# Fitting a minibinder to a small heat shock protein domain

A surface that mixes oily and charged side chains poses a chemical problem: a binder must cover the nonpolar groups without leaving polar ones stripped of water and unpartnered. The target here, an SHSP domain-containing protein from Nitrosotalea, presents such a surface, with helices rich in phenylalanine and methionine alongside strands bearing histidine, aspartate and arginine.

Target sequence: MMSDFGKFIEKQMGSFFDDTVFNDFIHKELIPLSHLKERHSSWILDMDLPMVDKKNIEITHSEDSITIKAKLTKTFCVSRGNTVTEFDYFKKTVKIPGGVDAKQISASFKNGILRIMMPKRVQGKKIPIK

Starting binder, a helical protein of 83 residues: MSEEKRKIFEEILKKHRELFESMNSPEDMAKAAEKIKKEGPGLLAIRAGQFAYRVLNYGKEIPLEELAKDFIVVLFLYYLATN

Folding the sequences together gives this model.
């Protein structure tokens, strides 16, 4: 008998496998672990990129998403029966939260963690009367 | 869901049946990730350990849905490495 928490995880797993973006990444690409945290004036996205050099991290910004691609310092191989799968890089696309000032997005990389800082737009700008 | 993705989904559930039956909290996800750390290849072990550390030290600050999705990534990569 599955616990209520186990049922919650199963539901999230069903949603994960329905994601068409994931389906395109199943081979040769590692999905990095990440988490998004809201702060008072910004959103922070931390992404775990072990065995990656900073110079081999590519961050691209599209309309409302960020794509991270990072090459491993060496190929990671897994074996199943007679099949060997080689993984050369991490790749993940994350949706940018609403209210983010995209021009102010910045990134840093330390101790295998990529941190993307996404400042919120400043409100209350005075509108002149013409 | 495609037939291939459904098969993988069902195989992960079957392999981890006891886990899903007994898991009651994020801490149980961390315990499962620590077990994977011991059994998985080097890079997977590192990622499983990082997930467990994140849950135990920052779990209250992270939405549960996001933690669950990261846990599922660990389970999926473990499936790839062991099947």
């Amino acid at each position: 008998m599955m616990s209520d928490f186990g049922k919650f995880i199963e539901k999230q797993m069903g949603s994960f496998f329905d994601d068409t973006v994931f389906n395109d990444f199943i081979h040769k690409e590692l999905i990095p672990l990440s988490h998004l945290k809201e702060r008072h004036s910004s959103w922070i996205l931390d992404m775990d990129l072990p065995m990656v050099d900073k110079k081999n991290i590519e961050i691209t910004h599209s309309e409302d998403s960020i794509t991270i691609k990072a090459k491993l310092t060496k190929t990671f191989c897994v074996s199943r029966g007679n099949t060997v799968t080689e993984f050369d890089y991490f790749k993940k696309t994350v949706k940018i939260p609403g209210g983010v000032d995209a021009k102010q997005i910045s990134a840093s990389f330390k101790n295998g963690i990529l941190r993307i800082m996404m400042p919120k737009r400043v409100q209350g700008k005075k509108i002149p009367i013409k | 869901m495609s037939e291939e993705k459904r098969k993988i989904f069902e195989e992960i559930l079957k392999k981890h049946r006891e886990l899903f039956e007994s898991m009651n909290s994020p801490e149980d996800m961390a315990k499962a990730a620590e077990k994977i750390k011991k059994e998985g290849p080097g890079l997977l072990a590192i990622r499983a350990g990082q997930f467990a550390y994140r849950v135990l030290n920052y779990g209250k600050e992270i939405p549960l849905e996001e933690l669950a999705k990261d846990f599922i990534v660990v389970l999926f990569l473990y499936y790839l490495a062991t099947n």

Every structure and change in binding described here is computed, not measured. Each mutant is made from, and compared with, the best design so far, called the parent. Mutations always refer to the binder.

## 1. K69→V

Binder K69, in helix 4, only grazes target Q12. For K69→V, predicted binding is much lower, and the parent stays. The mutant has no reliably modelled pose. So slight a contact does not explain the loss, though valine's branched side chain may suit the helix poorly.

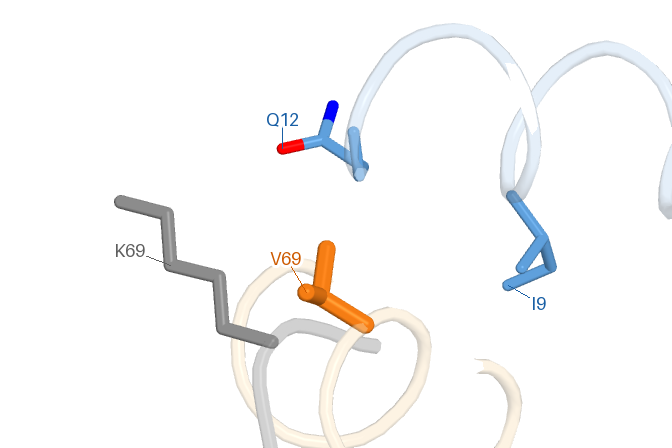
K69→V laid onto the parent's pose near target I9 and Q12, with the old side chain gray, the new one orange and target residues blue. In every panel, a dashed line is a polar contact in that particular model; only those that persist from model to model count as bonds in the text.

## 2. R47→K

Binder R47, in helix 3, hydrogen-bonds to the backbone of target I31 and rests against target L33. Versus the parent, this mutant is predicted to be the weaker binder, and it is dropped. Its placement on the target is uncertain. Positive charge alone apparently does not satisfy this largely nonpolar spot.

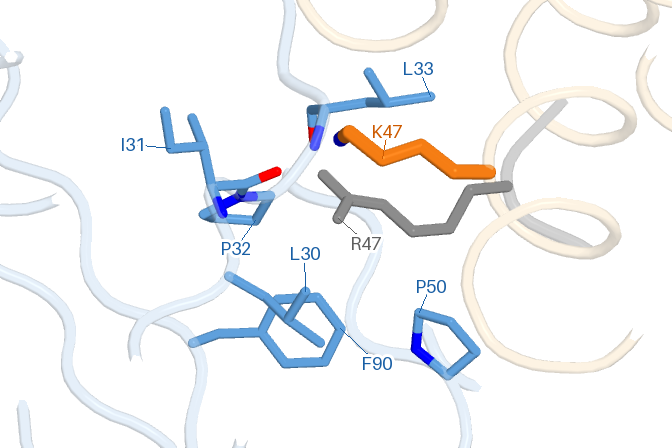
R47→K laid onto the parent's pose beside target I31, L33 and F90.

## 3. R54→Y

Further along helix 3, binder R54 forms a salt bridge with target D48 and both touches and hydrogen-bonds to target H35. With tyrosine here, predicted binding goes down sharply, so arginine stays. No dependable pose emerges. A rigid, neutral ring cannot form the salt bridge, a plausible cause.

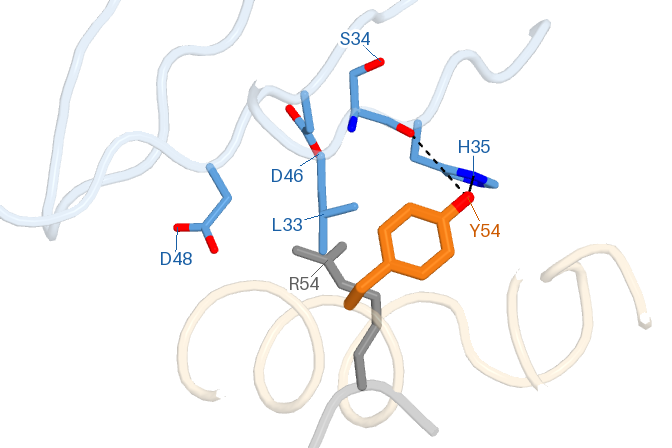
R54→Y with target H35, D46 and D48.

## 4. N24→S

Binder N24, in the loop after helix 1, brushes target S3 and F5. Computationally, the mutant binds comparably to the parent, which is retained. Serine still brushes target F5, while binder F20 loses its backbone hydrogen bonds to target S3 and gains contact with target M13. This edge of the interface seems tolerant.

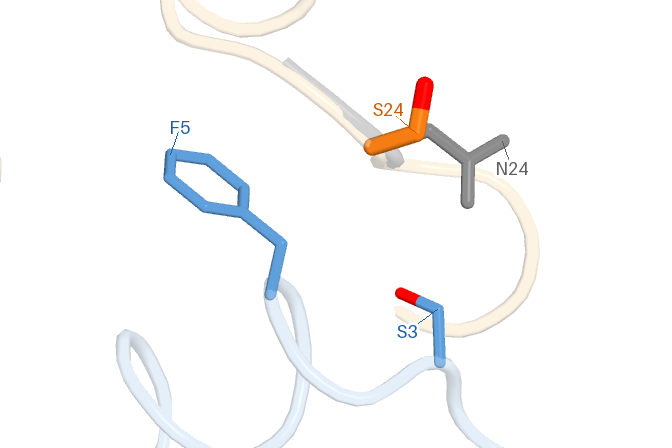
N24→S beside target S3 and F5.

## 5. F9→R and L13→E

In helix 1, binder F9 lies against target M13, G14 and F17, and binder L13 against target E10 and M13. The double mutant's predicted affinity sinks far below the parent's, and both mutations are discarded. The complex cannot be modelled with confidence. Burying charges against an oily helix is probably costly, and the new glutamate may repel target E10, but the two effects cannot be separated.

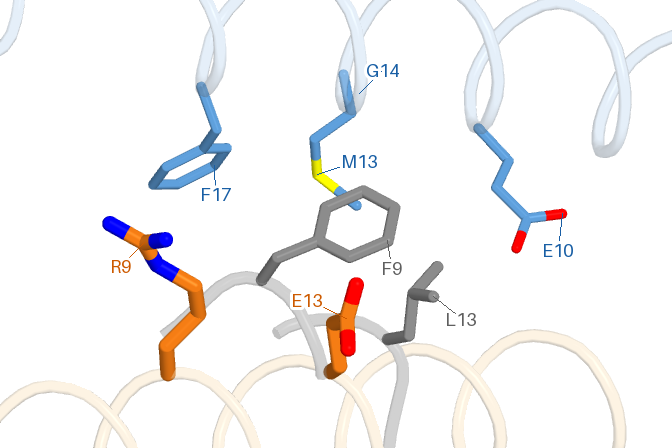
F9→R and L13→E laid onto the parent's pose by target E10, M13, G14 and F17.

## 6. L64→K

Binder L64, near the start of helix 4, touches target F5 and F8. For L64→K, predicted binding is much higher, and the mutant becomes the parent.

Lysine keeps both contacts, presumably laying its methylene groups on the rings while its charge stays in water. Elsewhere, binder M1 reaches target G14 and binder L77 reaches target L30, while binder F20 loses its backbone bonds to target S3. These shifts do not clearly explain so large a gain.

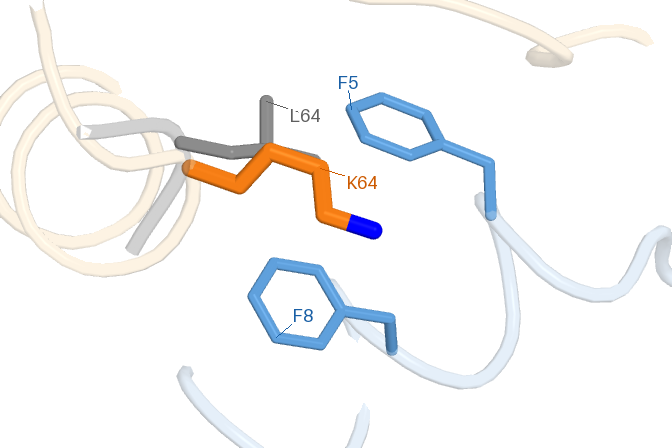
L64→K against target F5 and F8.

## 7. E61→D and F76→L

Binder E61, in helix 3, has no persistent target contact in this parent. Binder F76, in helix 4, nestles among target F17, F22 and F25. Versus the parent, the mutant is expected to be the weaker binder, and it is set aside.

Binder D61 also lacks a partner, while the new leucine meets target F16, F22 and F25 but not F17. A smaller side chain may fill this aromatic cluster less well, although the pairing leaves the cause uncertain.

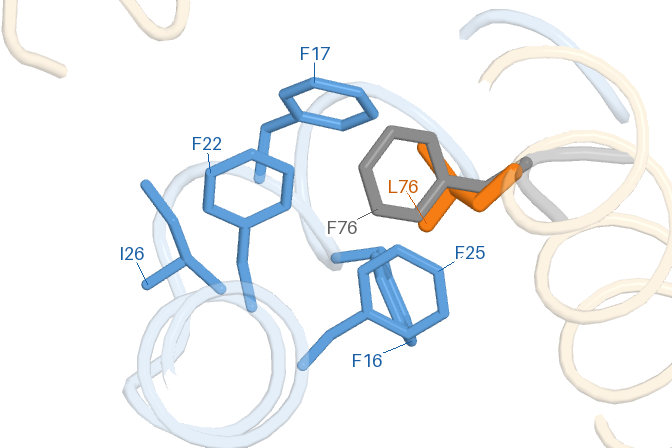
F76→L among target F16, F17, F22 and F25.

## 8. Q50→D

Binder Q50, in helix 3, lies against target D48. With aspartate here, predicted binding goes down steeply, and the parent stands. The mutant finds no convincing pose. Repulsion between neighbouring carboxylates is the likely reason.

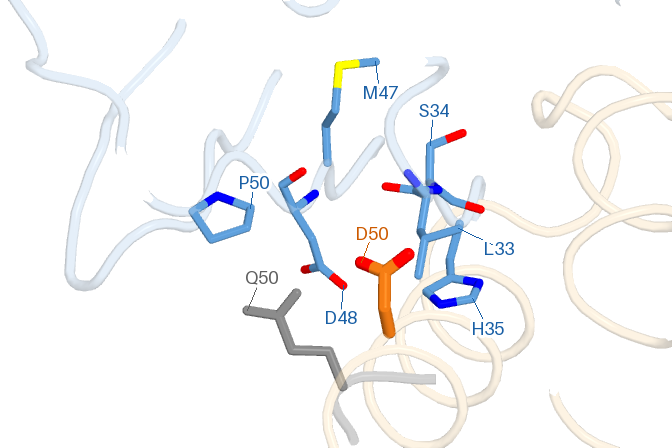
Q50→D laid onto the parent's pose near target H35, D48 and P50.

## 9. Y58→L and E61→D

Neither binder Y58 nor binder E61, both late in helix 3, holds a lasting target contact. Computationally, the mutant binds about as well as the parent, and it is not adopted. The leucine skims target H35, and the aspartate remains unpaired. Tolerance of E61→D here points to F76→L as the likelier cause of mutant 7's loss.

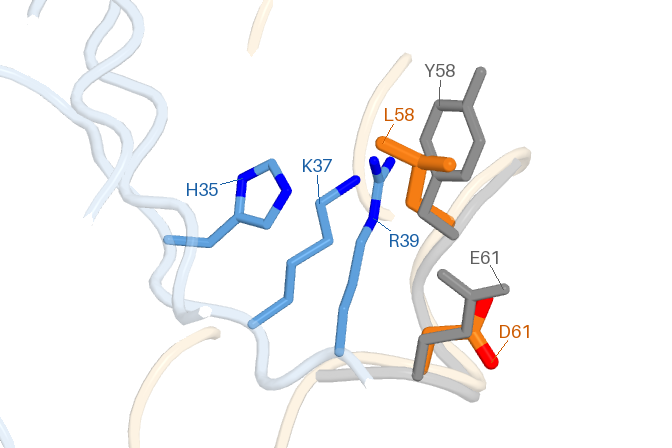
Y58→L and E61→D near target H35, K37 and R39.

## 10. R54→S

Binder R54 still links target H35 and D48. The serine mutant's predicted affinity falls far below the parent's, so it is discarded. Serine scarcely reaches target H35 and forms no salt bridge. Since a large neutral residue and a small one both do badly, this position probably needs a positive charge within reach of target D48.

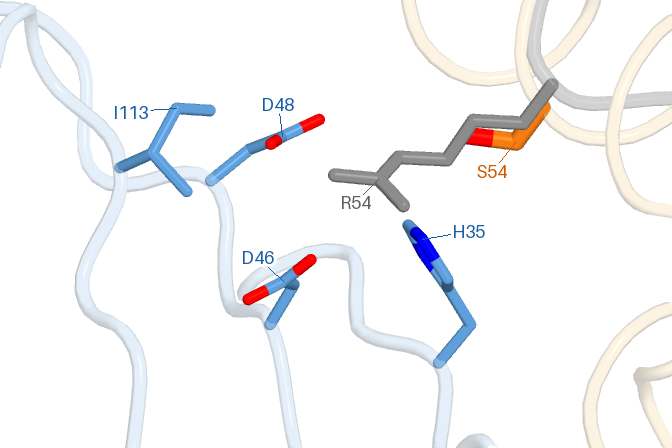
R54→S with target H35, D46 and D48.

## 11. D70→N

Binder D70, in helix 4, contacts target L33 and hydrogen-bonds to the backbone of target S34. For D70→N, predicted binding is higher, giving a new parent.

Asparagine preserves both interactions, and binder E66 gains a hydrogen bond to the backbone of target L36. A neutral amide is probably cheaper to bury beside a leucine than a carboxylate, and it can donate hydrogen bonds as well as accept them.

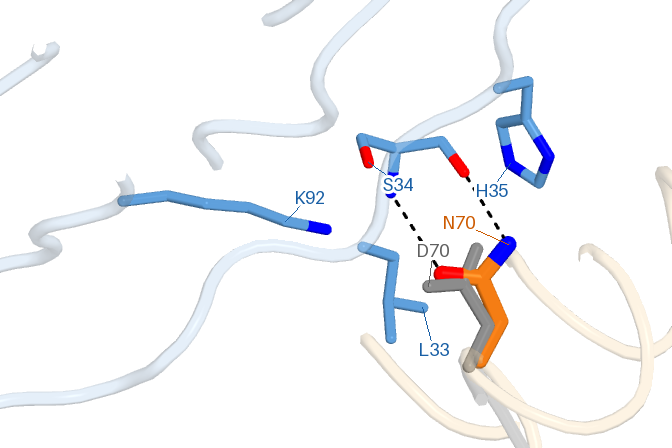
D70→N beside target L33, S34 and H35.

## 12. N24→K and R47→M

Binder N24 lightly touches target S3 and F5, and binder R47 hydrogen-bonds to the backbone of target I31. Versus the parent, the mutant is predicted to be the stronger binder, and both mutations are carried forward.

Binder K24 only grazes target F5. Binder M47 gives up the hydrogen bond and settles against target L33 and F90, and binder P41 gains contact with target F76. A flexible, uncharged side chain plausibly suits this oily patch, consistent with lysine's poor showing at position 47. Neither mutation is tested alone, however, so the credit belongs to the pair.

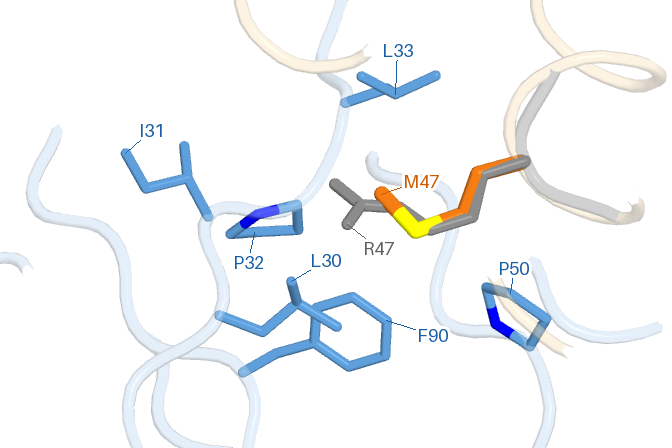
R47→M near target I31, L33 and F90.

## 13. K5→E

Binder K5, in helix 1, hydrogen-bonds to the backbone of target F17 and lies along target F17 and F22. With glutamate here, predicted binding goes down greatly, and lysine stays.

Only the contact with target F22 survives. Binder Y79, L80 and T82 also lose their backbone hydrogen bonds to target R80. Glutamate cannot donate a hydrogen bond to a backbone carbonyl, and nearby target D18 and D19 may repel it.

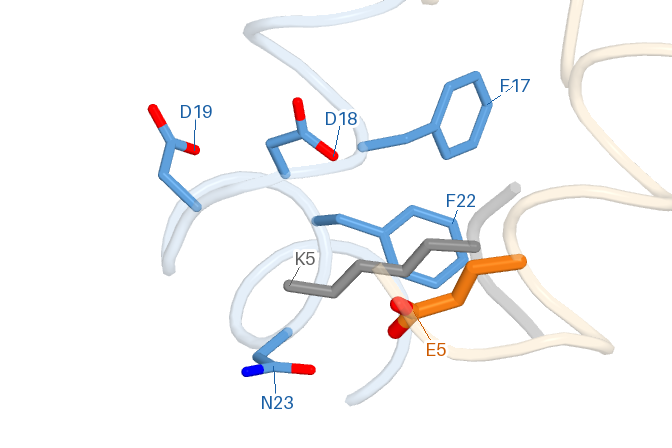
K5→E near target F17, D18, D19 and F22.

## 14. L44→G

Binder L44, in helix 3, makes only glancing contact with target F76. Computationally, the mutant binds far less favorably than the parent, and it is dropped.

The glancing contact remains, but binder P41 leaves target F76, and binder L77 leaves target L30 and F87. Glycine may loosen the helix or the packing around it, so a residue that hardly meets the target can still support those that do.

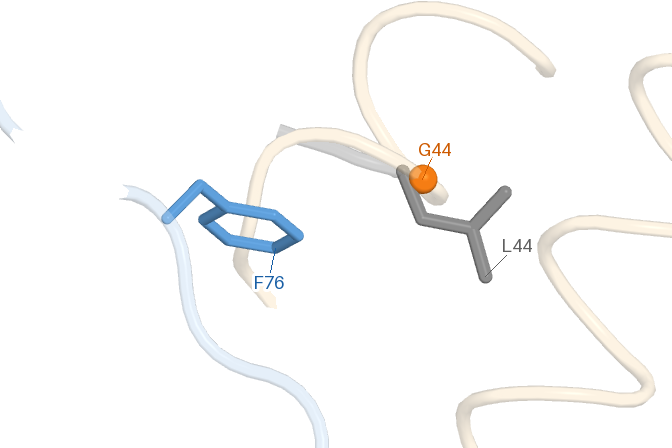
L44→G beside target F76.

## 15. Q50→N

Binder Q50 again starts out against target D48. The asparagine mutant's predicted affinity stays level with the parent's, and glutamine is kept. The shorter amide only just reaches target D48. Asparagine and aspartate are nearly the same size, so mutant 8 probably suffers from charge rather than lost length.

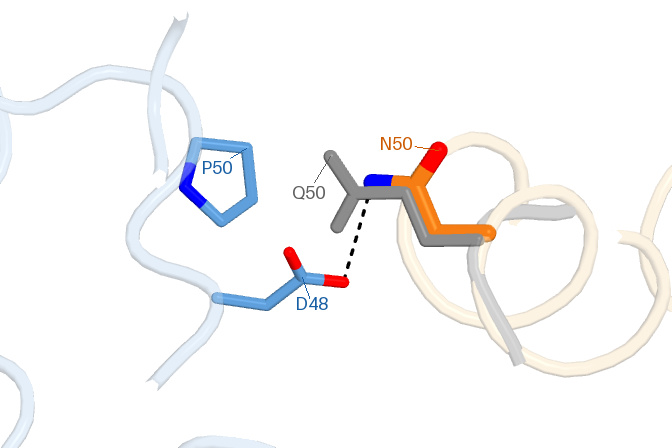
Q50→N with target D48 and P50.

## 16. K5→E and L44→G

Binder K5 engages target F17 and F22, while binder L44 skims target F76. For the combination, predicted binding is much lower, and the parent is unchanged. Binder E5 again loses target F17, and binder P41 again loses target F76. Each mutation is damaging alone, and neither appears to compensate for the other.

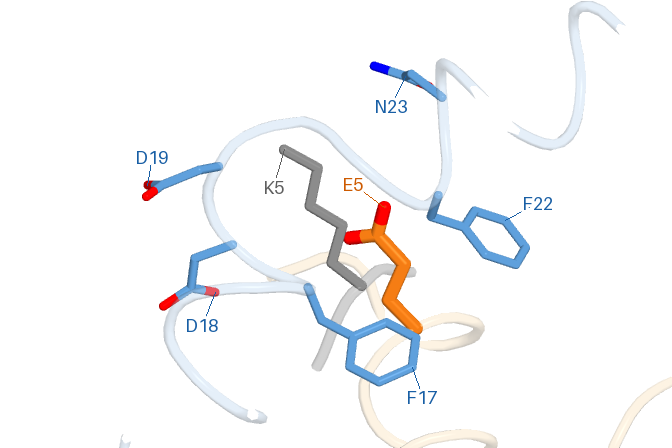
K5→E in the double mutant, near target F17, D18, D19 and F22.

## 17. R54→K

Binder R54 hydrogen-bonds to target H35 and pairs with target D48. Versus the parent, the lysine mutant is predicted to be an equally good binder, and arginine is retained.

Lysine keeps the salt bridge and still touches target H35, though the hydrogen bond is gone. Taken with the tyrosine and serine mutants, this suggests that a long, positive side chain matters more than that hydrogen bond.

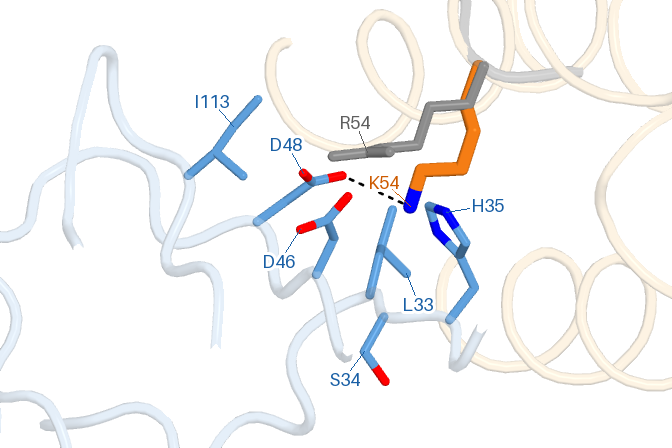
R54→K with target H35, D46 and D48.

## 18. L80→A

Binder L80, late in helix 4, leans on target F25 and forms a backbone-to-backbone hydrogen bond with target R80. With alanine here, predicted binding goes down, and the parent stays.

Alanine loses both interactions and merely brushes target V78, S79 and R80. Leucine's bulk probably anchors the helix end, holding its backbone in position to bond.

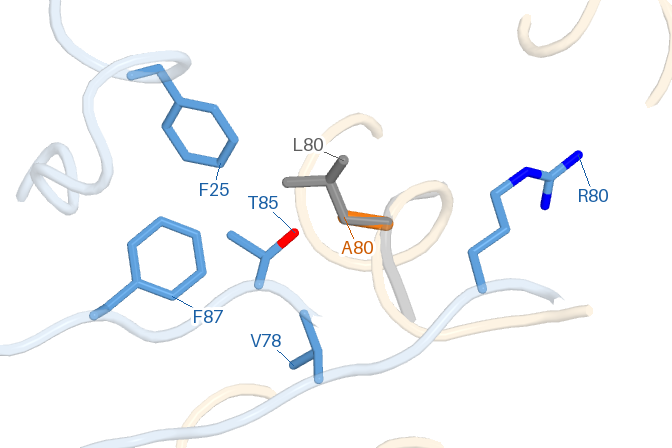
L80→A near target F25, V78 and R80.

## What the target asks of a binder

The best design overall is mutant 12, carrying N24→K, R47→M, L64→K and D70→N. Its interface is confidently modelled, and its predicted binding is far stronger than the starting design's.

Final binder: MSEEKRKIFEEILKKHRELFESMKSPEDMAKAAEKIKKEGPGLLAIMAGQFAYRVLNYGKEIPKEELAKNFIVVLFLYYLATN

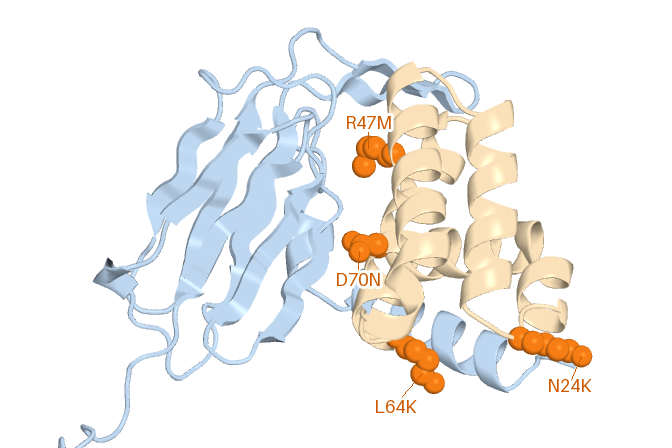
The final complex, with the target pale blue, the binder pale orange and side chains that differ from the start shown as orange spheres.

The predictions favor broad nonpolar coverage. Binder F9, I12 and L13 cover the target helix around M13, binder F76 fills the cluster of target F16, F17, F22 and F25, and binder L80 adds bulk against target F25. Binder L43 and M47 meet the oily patch that includes target L33, P50 and F90, with leucine at binder position 44 apparently giving support. The evidence for positions 9, 13, 47 and 76 comes partly or wholly from paired mutations.

Among polar residues, the predictions favor arginine or lysine at binder position 54, opposite target D48, and neutral amides at binder positions 50 and 70. They also favor lysine at binder position 5, bonded to the backbone of target F17, and at position 64, beside target F8. Binder positions 24, 58 and 61 appear more permissive.

The changes to avoid, on these predictions, are acids at binder positions 5 and 50, loss of the positive charge at 54, charges at 9 and 13 together, lysine at 47, and smaller side chains at 80 and probably 76. Glycine at 44 and valine at 69 also fare badly, a reminder that light contact with the target does not make a position safe to change.